# Tuning a minibinder against a MarR family regulator

The starting design is an 83-residue minibinder that lays two helices against a mostly helical surface of its target, a MarR family transcriptional regulator from Lactobacillus. All structures and binding outcomes here are computed predictions, not laboratory measurements.

Target sequence: MRKLEDHFCFLMYVTSRAIQRAYQPELAEQAITYPQYLVLVLLSEQSHLTVKAIGHWLDLSTGTVTPLLKRMDEEGLVNRQRSQTDERQVEVSITAAGLAKRAAISDLPETLVTQGKLTPEEWTTLTKLINKLMVNLK

Starting binder: NPFLRIMRREIEILERNLEEVEERAESGELSEEEYREEIEEVKEAAEAILKALEKRQRKGKGSDEAFEEAIEYLRDLIEELSQ

Backbone model:
Amino acid sequence: MRKLEDHFCFLMYVTSRAIQRAYQPELAEQAITYPQYLVLVLLSEQSHLTVKAIGHWLDLSTGTVTPLLKRMDEEGLVNRQRSQTDERQVEVSITAAGLAKRAAISDLPETLVTQGKLTPEEWTTLTKLINKLMVNLK
Amino acid sequence: NPFLRIMRREIEILERNLEEVEERAESGELSEEEYREEIEEVKEAAEAILKALEKRQRKGKGSDEAFEEAIEYLRDLIEELSQ
Repeated sequence: MRKLEDHFCFLMYVTSRAIQRAYQPELAEQAITYPQYLVLVLLSEQSHLTVKAIGHWLDLSTGTVTPLLKRMDEEGLVNRQRSQTDERQVEVSITAAGLAKRAAISDLPETLVTQGKLTPEEWTTLTKLINKLMVNLK
Repeated sequence: NPFLRIMRREIEILERNLEEVEERAESGELSEEEYREEIEEVKEAAEAILKALEKRQRKGKGSDEAFEEAIEYLRDLIEELSQ
């Protein structure tokens, strides 16, 4: 039997948390949470998305994604409005204020690259294998 | 290249936000105060994007012509929004 720290699933779990901790100082400066940051990144790459699509992209349940986006709307980071083409759906877009916060920490991924100390080839290989695993587990 | 692509995407979103503010002002949906507040928000976003581009340029990671064009565009926009 392998020790727990040699298990891939354990390594993925603790690595995810370590990444979030590495980002925390910069996120705190903008008074946003890591999930809010991910929403801002997603909306800066996709101009309009439904609440359902955001939940899908981030692998968040309705019970998690809806309150998250409602709070972001209340904070002025996103707009939520009924879709003109399908009233059953709520569409979300980033505001100028949300853009300002996103841009202010646009180099946040470089914090991970700097602290992670992997070679560019190692980063590429790791990312490719994680994506392959993720696709297969869906 | 991926950094500039993301920043250009954010500039496009900013331009749409500005267009929406101007359209609402023309339709009478905004008071003078509300208009100035929304323009200031757009200006702050433009400044944040500009600062991100300038920081990357200082690190020697963004010195191509497209990068400089984005910086010049944002400087001009910020000046225009400042009156």

On binder helix 1, I13 and L14 rest against target L99, E10 engages target S44, L99 and R102, R9 hydrogen-bonds to the backbone of target E45, and F3 meets target S106. On helix 2, A45, A48 and I49 cover the target alanines A96, A100 and A103. Farther along, binder K55, R56, K59 and the loop residue K61 form salt bridges with an acidic patch made of target D107 and E110.

Every mutation is made in the binder. Each variant is built on, and compared with, the best design so far, called the reference.

## The edges of the interface

R56K, on helix 2, leaves predicted binding essentially unchanged. Lysine keeps the positive charge and the salt bridge to target E110. Binder K59 loses its bridge to target D107, K61 its bridge to target E110, and I49 its contact with target A103, all without evident cost. The starting design remains the reference.

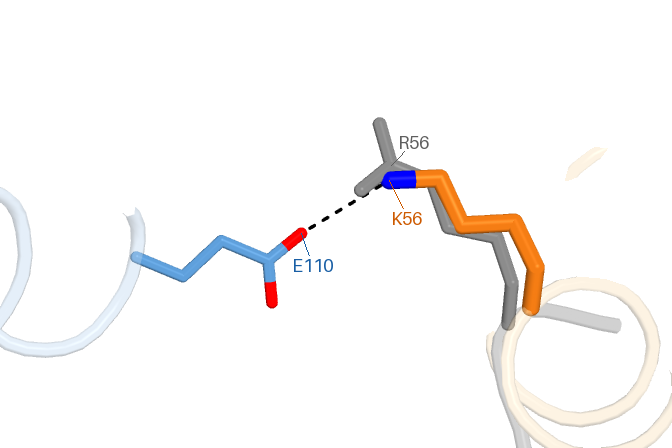
R56K beside target E110, with the old side chain in gray, the new one in orange and the target in blue. Each close-up shows one of several predicted models, with close polar atoms joined by dashes; the description keeps to bonds found in a majority of the models.

E44W, also on helix 2, causes a large predicted loss and is discarded. The glutamate only grazes target A100, and with tryptophan the complex cannot be modelled reliably. The bulky indole may not fit so near the target helix, but there are no dependable contacts to confirm this.

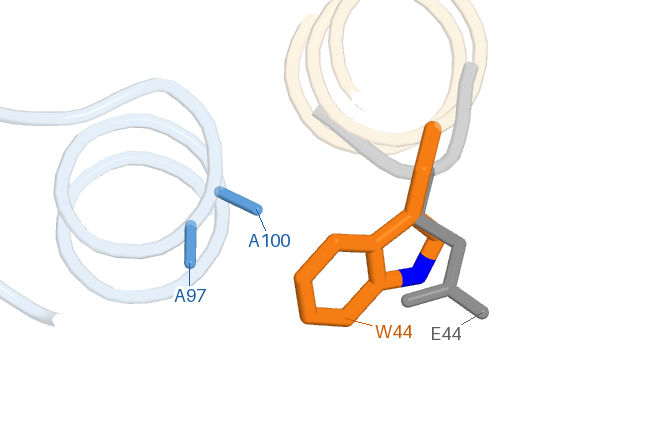
E44W with target A97 and A100.

With I6Y, on helix 1, the modelled interface deteriorates. Isoleucine just brushes target E45 and R102, whereas tyrosine lies against both and against target S44, hydrogen-bonding to S44 and R102. Meanwhile, binder E10 loses its hydrogen bond to target S44, and I49 leaves target A103. The ring may disturb its neighbours more than its own contacts repay, and it is not kept.

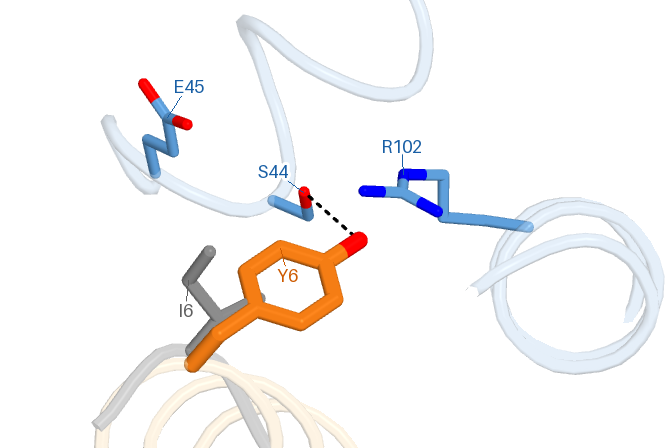
I6Y with target S44, E45 and R102.

R56G performs about as well as the reference in silico and does not replace it. Glycine gives up the salt bridge to target E110 and makes no lasting contact. That bridge appears dispensable, perhaps because binder K59 and K61 pair with the same glutamate.

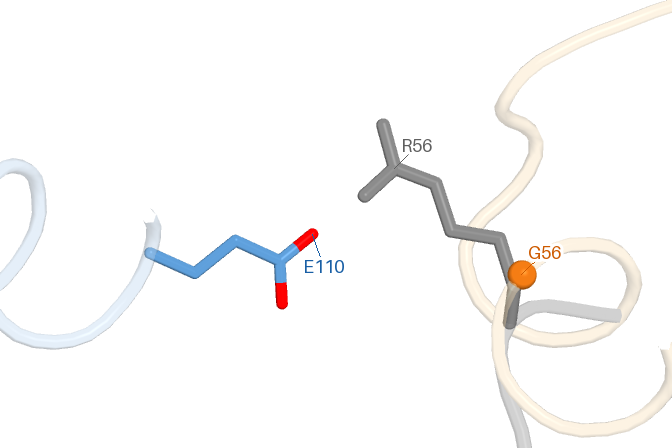
R56G with target E110.

E44Q brings neither a predicted gain nor a loss, so the reference stands. Glutamine skims target A100 as glutamate does, although binder A45 loses its contact with that alanine. The negative charge at binder position 44 seems to matter little.

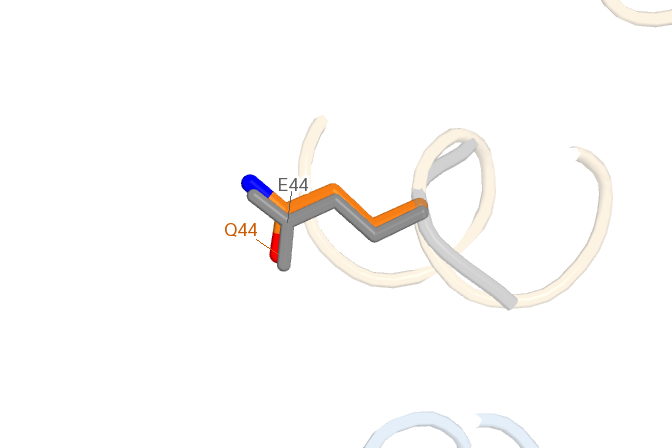
E44Q, with no target residue near enough to be drawn.

## Helix 1 and the surface around target L99

L14A underperforms in silico, and leucine stays. The leucine sits against target L99, which the short alanine hardly reaches. Binder A45 picks up a contact with that target leucine, while E10 loses its hydrogen bond to target S44. The likely cost is poorer burial of a hydrophobic side chain in the middle of the site.

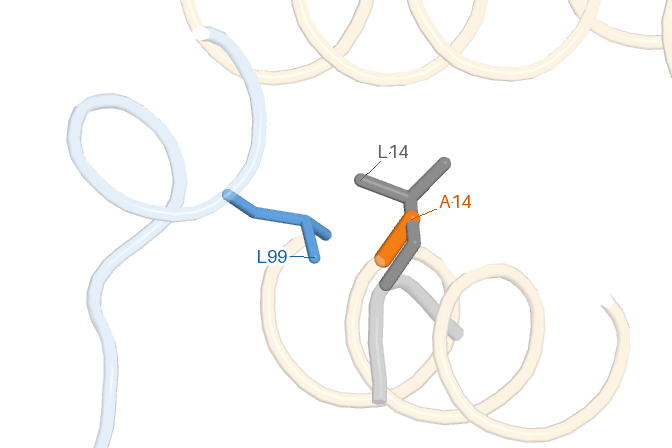
L14A with target L99.

E10D improves predicted binding and becomes the reference. Aspartate, shorter by one methylene, keeps the hydrogen bond to target S44, the contact with target L99 and the salt bridge to target R102, giving up only the packing against the serine. The contacts do not explain the gain, though a shorter side chain may have less freedom to lose on binding.

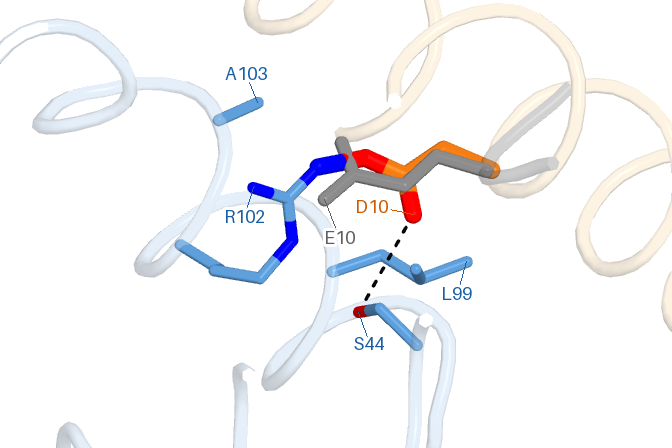
E10D with target S44, L99, R102 and A103.

Predicted binding is reduced by M7Q, which is set aside. Methionine lies at the fringe of target R102 and S106, while glutamine holds no consistent contact. So small a change in contacts explains little, but methionine may supply nonpolar cover that an amide cannot.

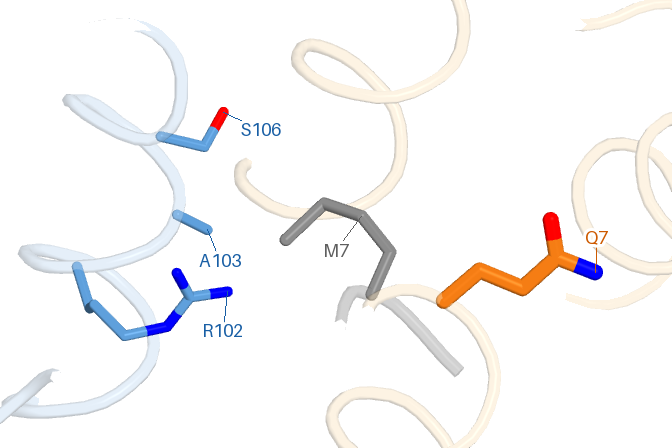
M7Q with target R102, A103 and S106.

I13M comes out level with the reference and is not adopted. Isoleucine nestles against target S44, I94 and L99; methionine keeps these and extends to target L43 and S47. Its greater flexibility may offset the wider reach, a reminder that touching more residues need not improve a design.

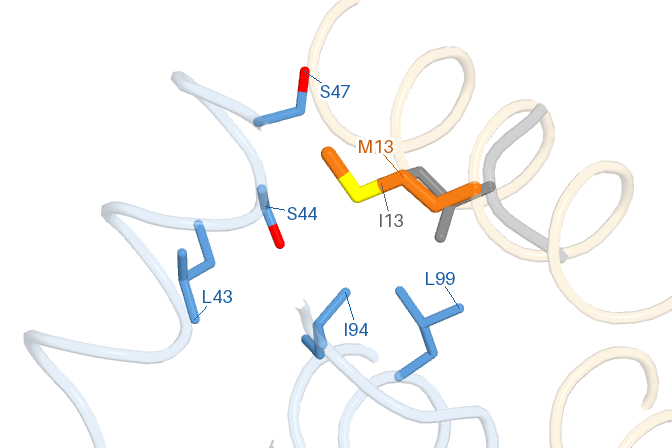
I13M with target L43, S44, S47, I94 and L99.

N17L produces a large predicted gain, making E10D/N17L the reference. Asparagine hovers at the margin of target I94, T95, A96 and L99. Leucine settles onto target A96, and binder I49 now reaches target L99. A plausible reason is that an amide is costly to strip of water beside this largely nonpolar patch, whereas leucine matches the patch and also favors a helix.

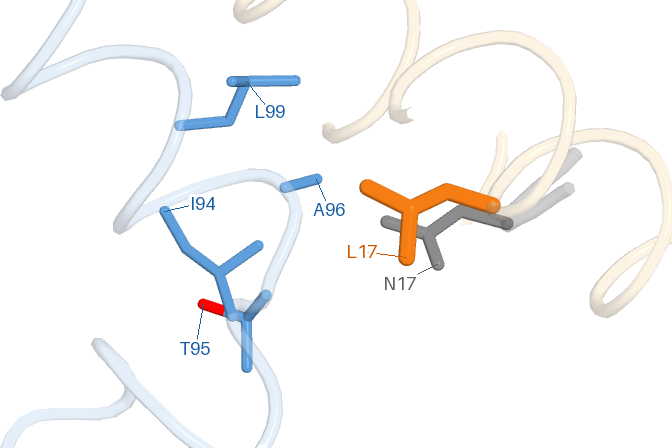
N17L with target I94, T95, A96 and L99.

## The rim of helix 2

E44G makes no appreciable difference to predicted binding and is not carried forward. Glycine, like glutamate, has only marginal contact with target A100, and binder A45 gains a contact with target L99. Even removing this side chain is tolerated.

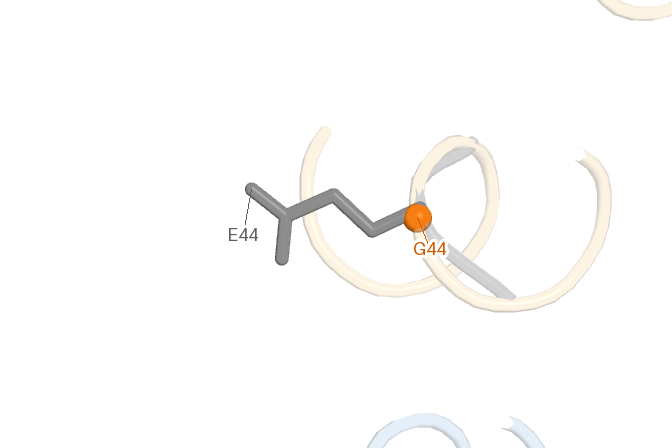
E44G, with no target residue within drawing range.

For E44T, the modelled interface holds steady and the reference stays. The branched threonine remains at the edge of target A100, just as glutamate does. Since glutamine, glycine and threonine are all accepted, the loss with tryptophan more likely reflects bulk than a need for glutamate.

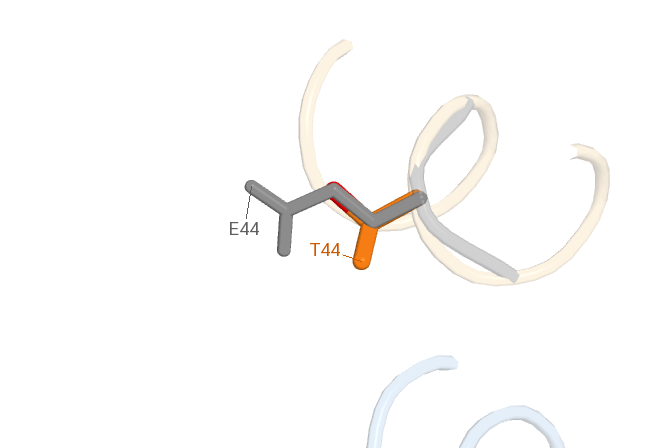
E44T, with no target residue close enough to show.

## Between target S44 and R102

D10F outperforms the reference in silico and is carried forward with L17. In the E10D/N17L design, aspartate touches target L99 and forms a salt bridge with target R102. Phenylalanine trades that bridge for packing against target S44, L99, R102 and A103. Elsewhere, binder R5 gains a salt bridge to target E45 and A45 meets target L99, while F3 draws back from target S106.

The ring probably suits the nonpolar surface offered by leucine, alanine and the aliphatic stem of arginine. Both aspartate and phenylalanine improve on what they replace, so size alone is no guide: this spot seems to accept either a compact charge pair or, better, broad aromatic packing.

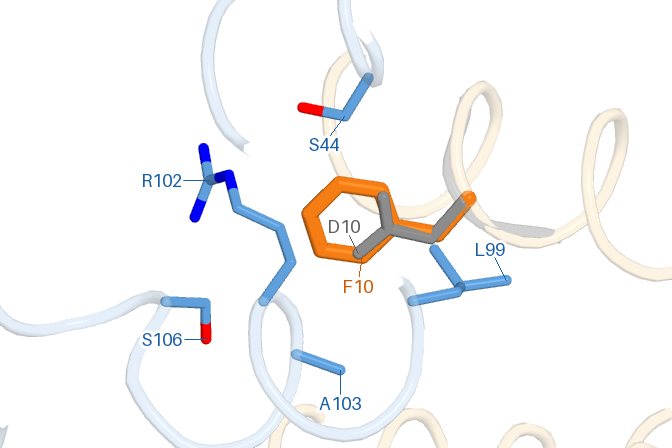
D10F with target S44, L99, R102, A103 and S106.

## The flanks of both helices

K55R, on helix 2, leaves predicted binding where it is, and lysine is retained. Either residue forms a salt bridge with target D107, so the larger guanidinium group appears to add nothing to the charge already there.

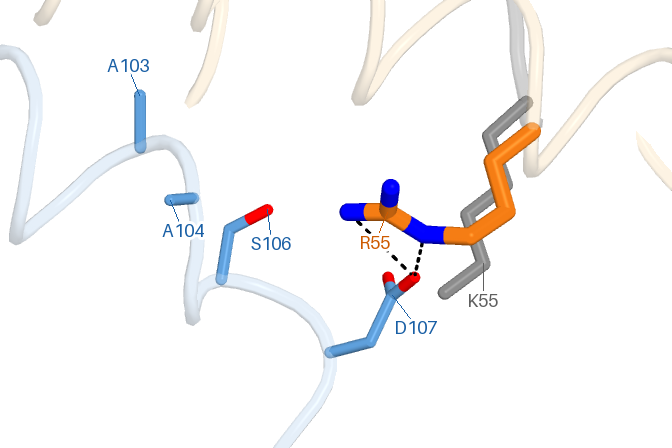
K55R with target A103, A104, S106 and D107.

V42L, on the same helix, matches the reference in silico without displacing it. Leucine turns valine's glancing approach to target A96 into real packing, but binder R5 loses its bridge to target E45 and A45 its contact with target L99. These changes may cancel out.

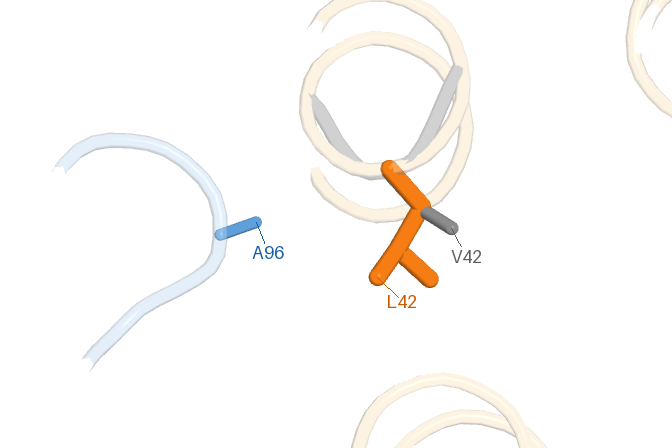
V42L with target A96.

With E19R, on helix 1, the modelled interface neither improves nor deteriorates, and the reference is kept. Neither side chain engages the target consistently, which probably explains why reversing the charge has so little effect.

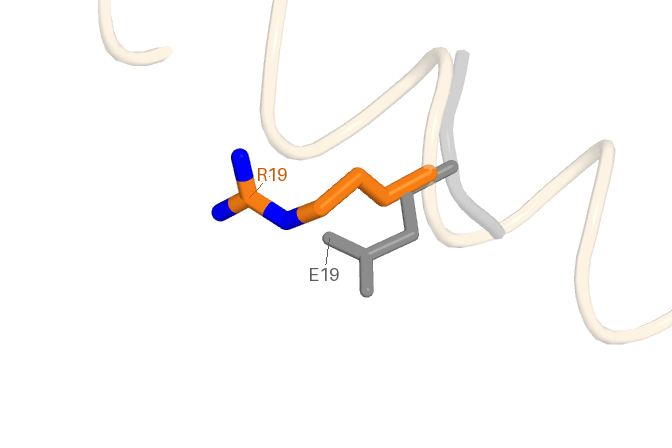
E19R, with no target residue nearby to draw.

F3Y, near the start of helix 1, yields no clear predicted gain or loss and is not taken up. Phenylalanine only brushes target S106, while tyrosine rests against it and forms a hydrogen bond. At the edge of an interface, such a bond may merely replace one made with water.

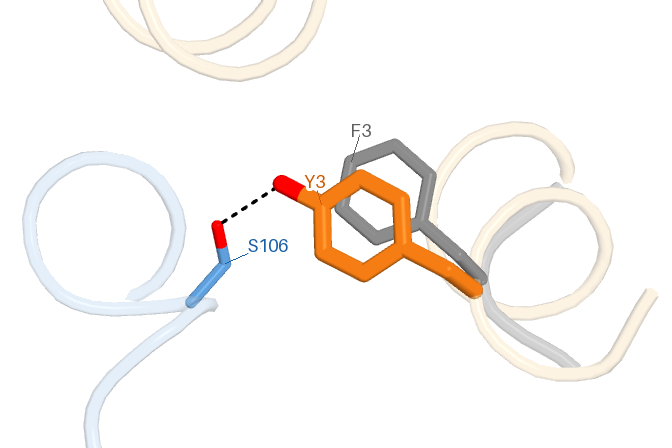
F3Y with target S106.

## The whole interface

The best design overall is E10F/N17L, with position 10 reached by way of aspartate. Its predicted binding is greatly improved over the start, and its interface is modelled with confidence.

Final binder: NPFLRIMRRFIEILERLLEEVEERAESGELSEEEYREEIEEVKEAAEAILKALEKRQRKGKGSDEAFEEAIEYLRDLIEELSQ

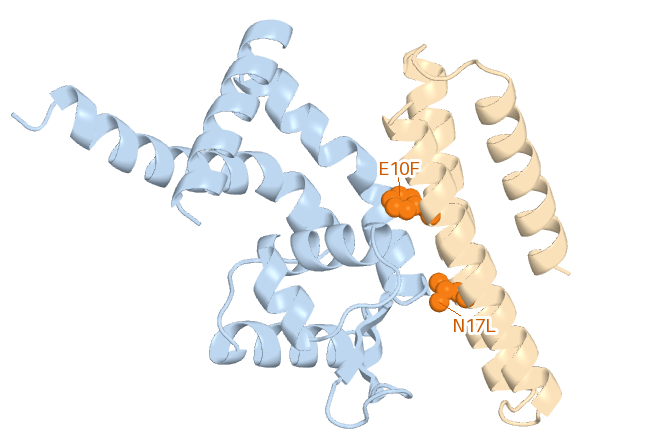
The final complex, with the target in pale blue, the binder in pale orange and the side chains of E10F/N17L as orange spheres.

The predictions favor a binder that covers target L99 and its neighbours with hydrophobic side chains. On helix 1, that means an aromatic ring at position 10, isoleucine or methionine at 13, leucine at 14, and leucine at 17 over target T95 and A96. On helix 2, the small A45 and A48 lie close against target A100, although no variant tests them.

Basic residues frame this core. Binder R5 pairs with target E45, R9 hydrogen-bonds to target S47 and the backbone of target S44, and K55, R56, K59 and K61 face target D107 and E110. Lysine and arginine serve equally at binder positions 55 and 56, and the charge at 56 can be spared. Extra contacts from positions 3, 13 and 42 bring no predicted benefit.

The changes to avoid in the binder, according to the predictions, are trimming L14 to alanine, placing a polar amide at 7 or 17, and introducing a bulky ring such as tyrosine at 6 or, above all, tryptophan at 44.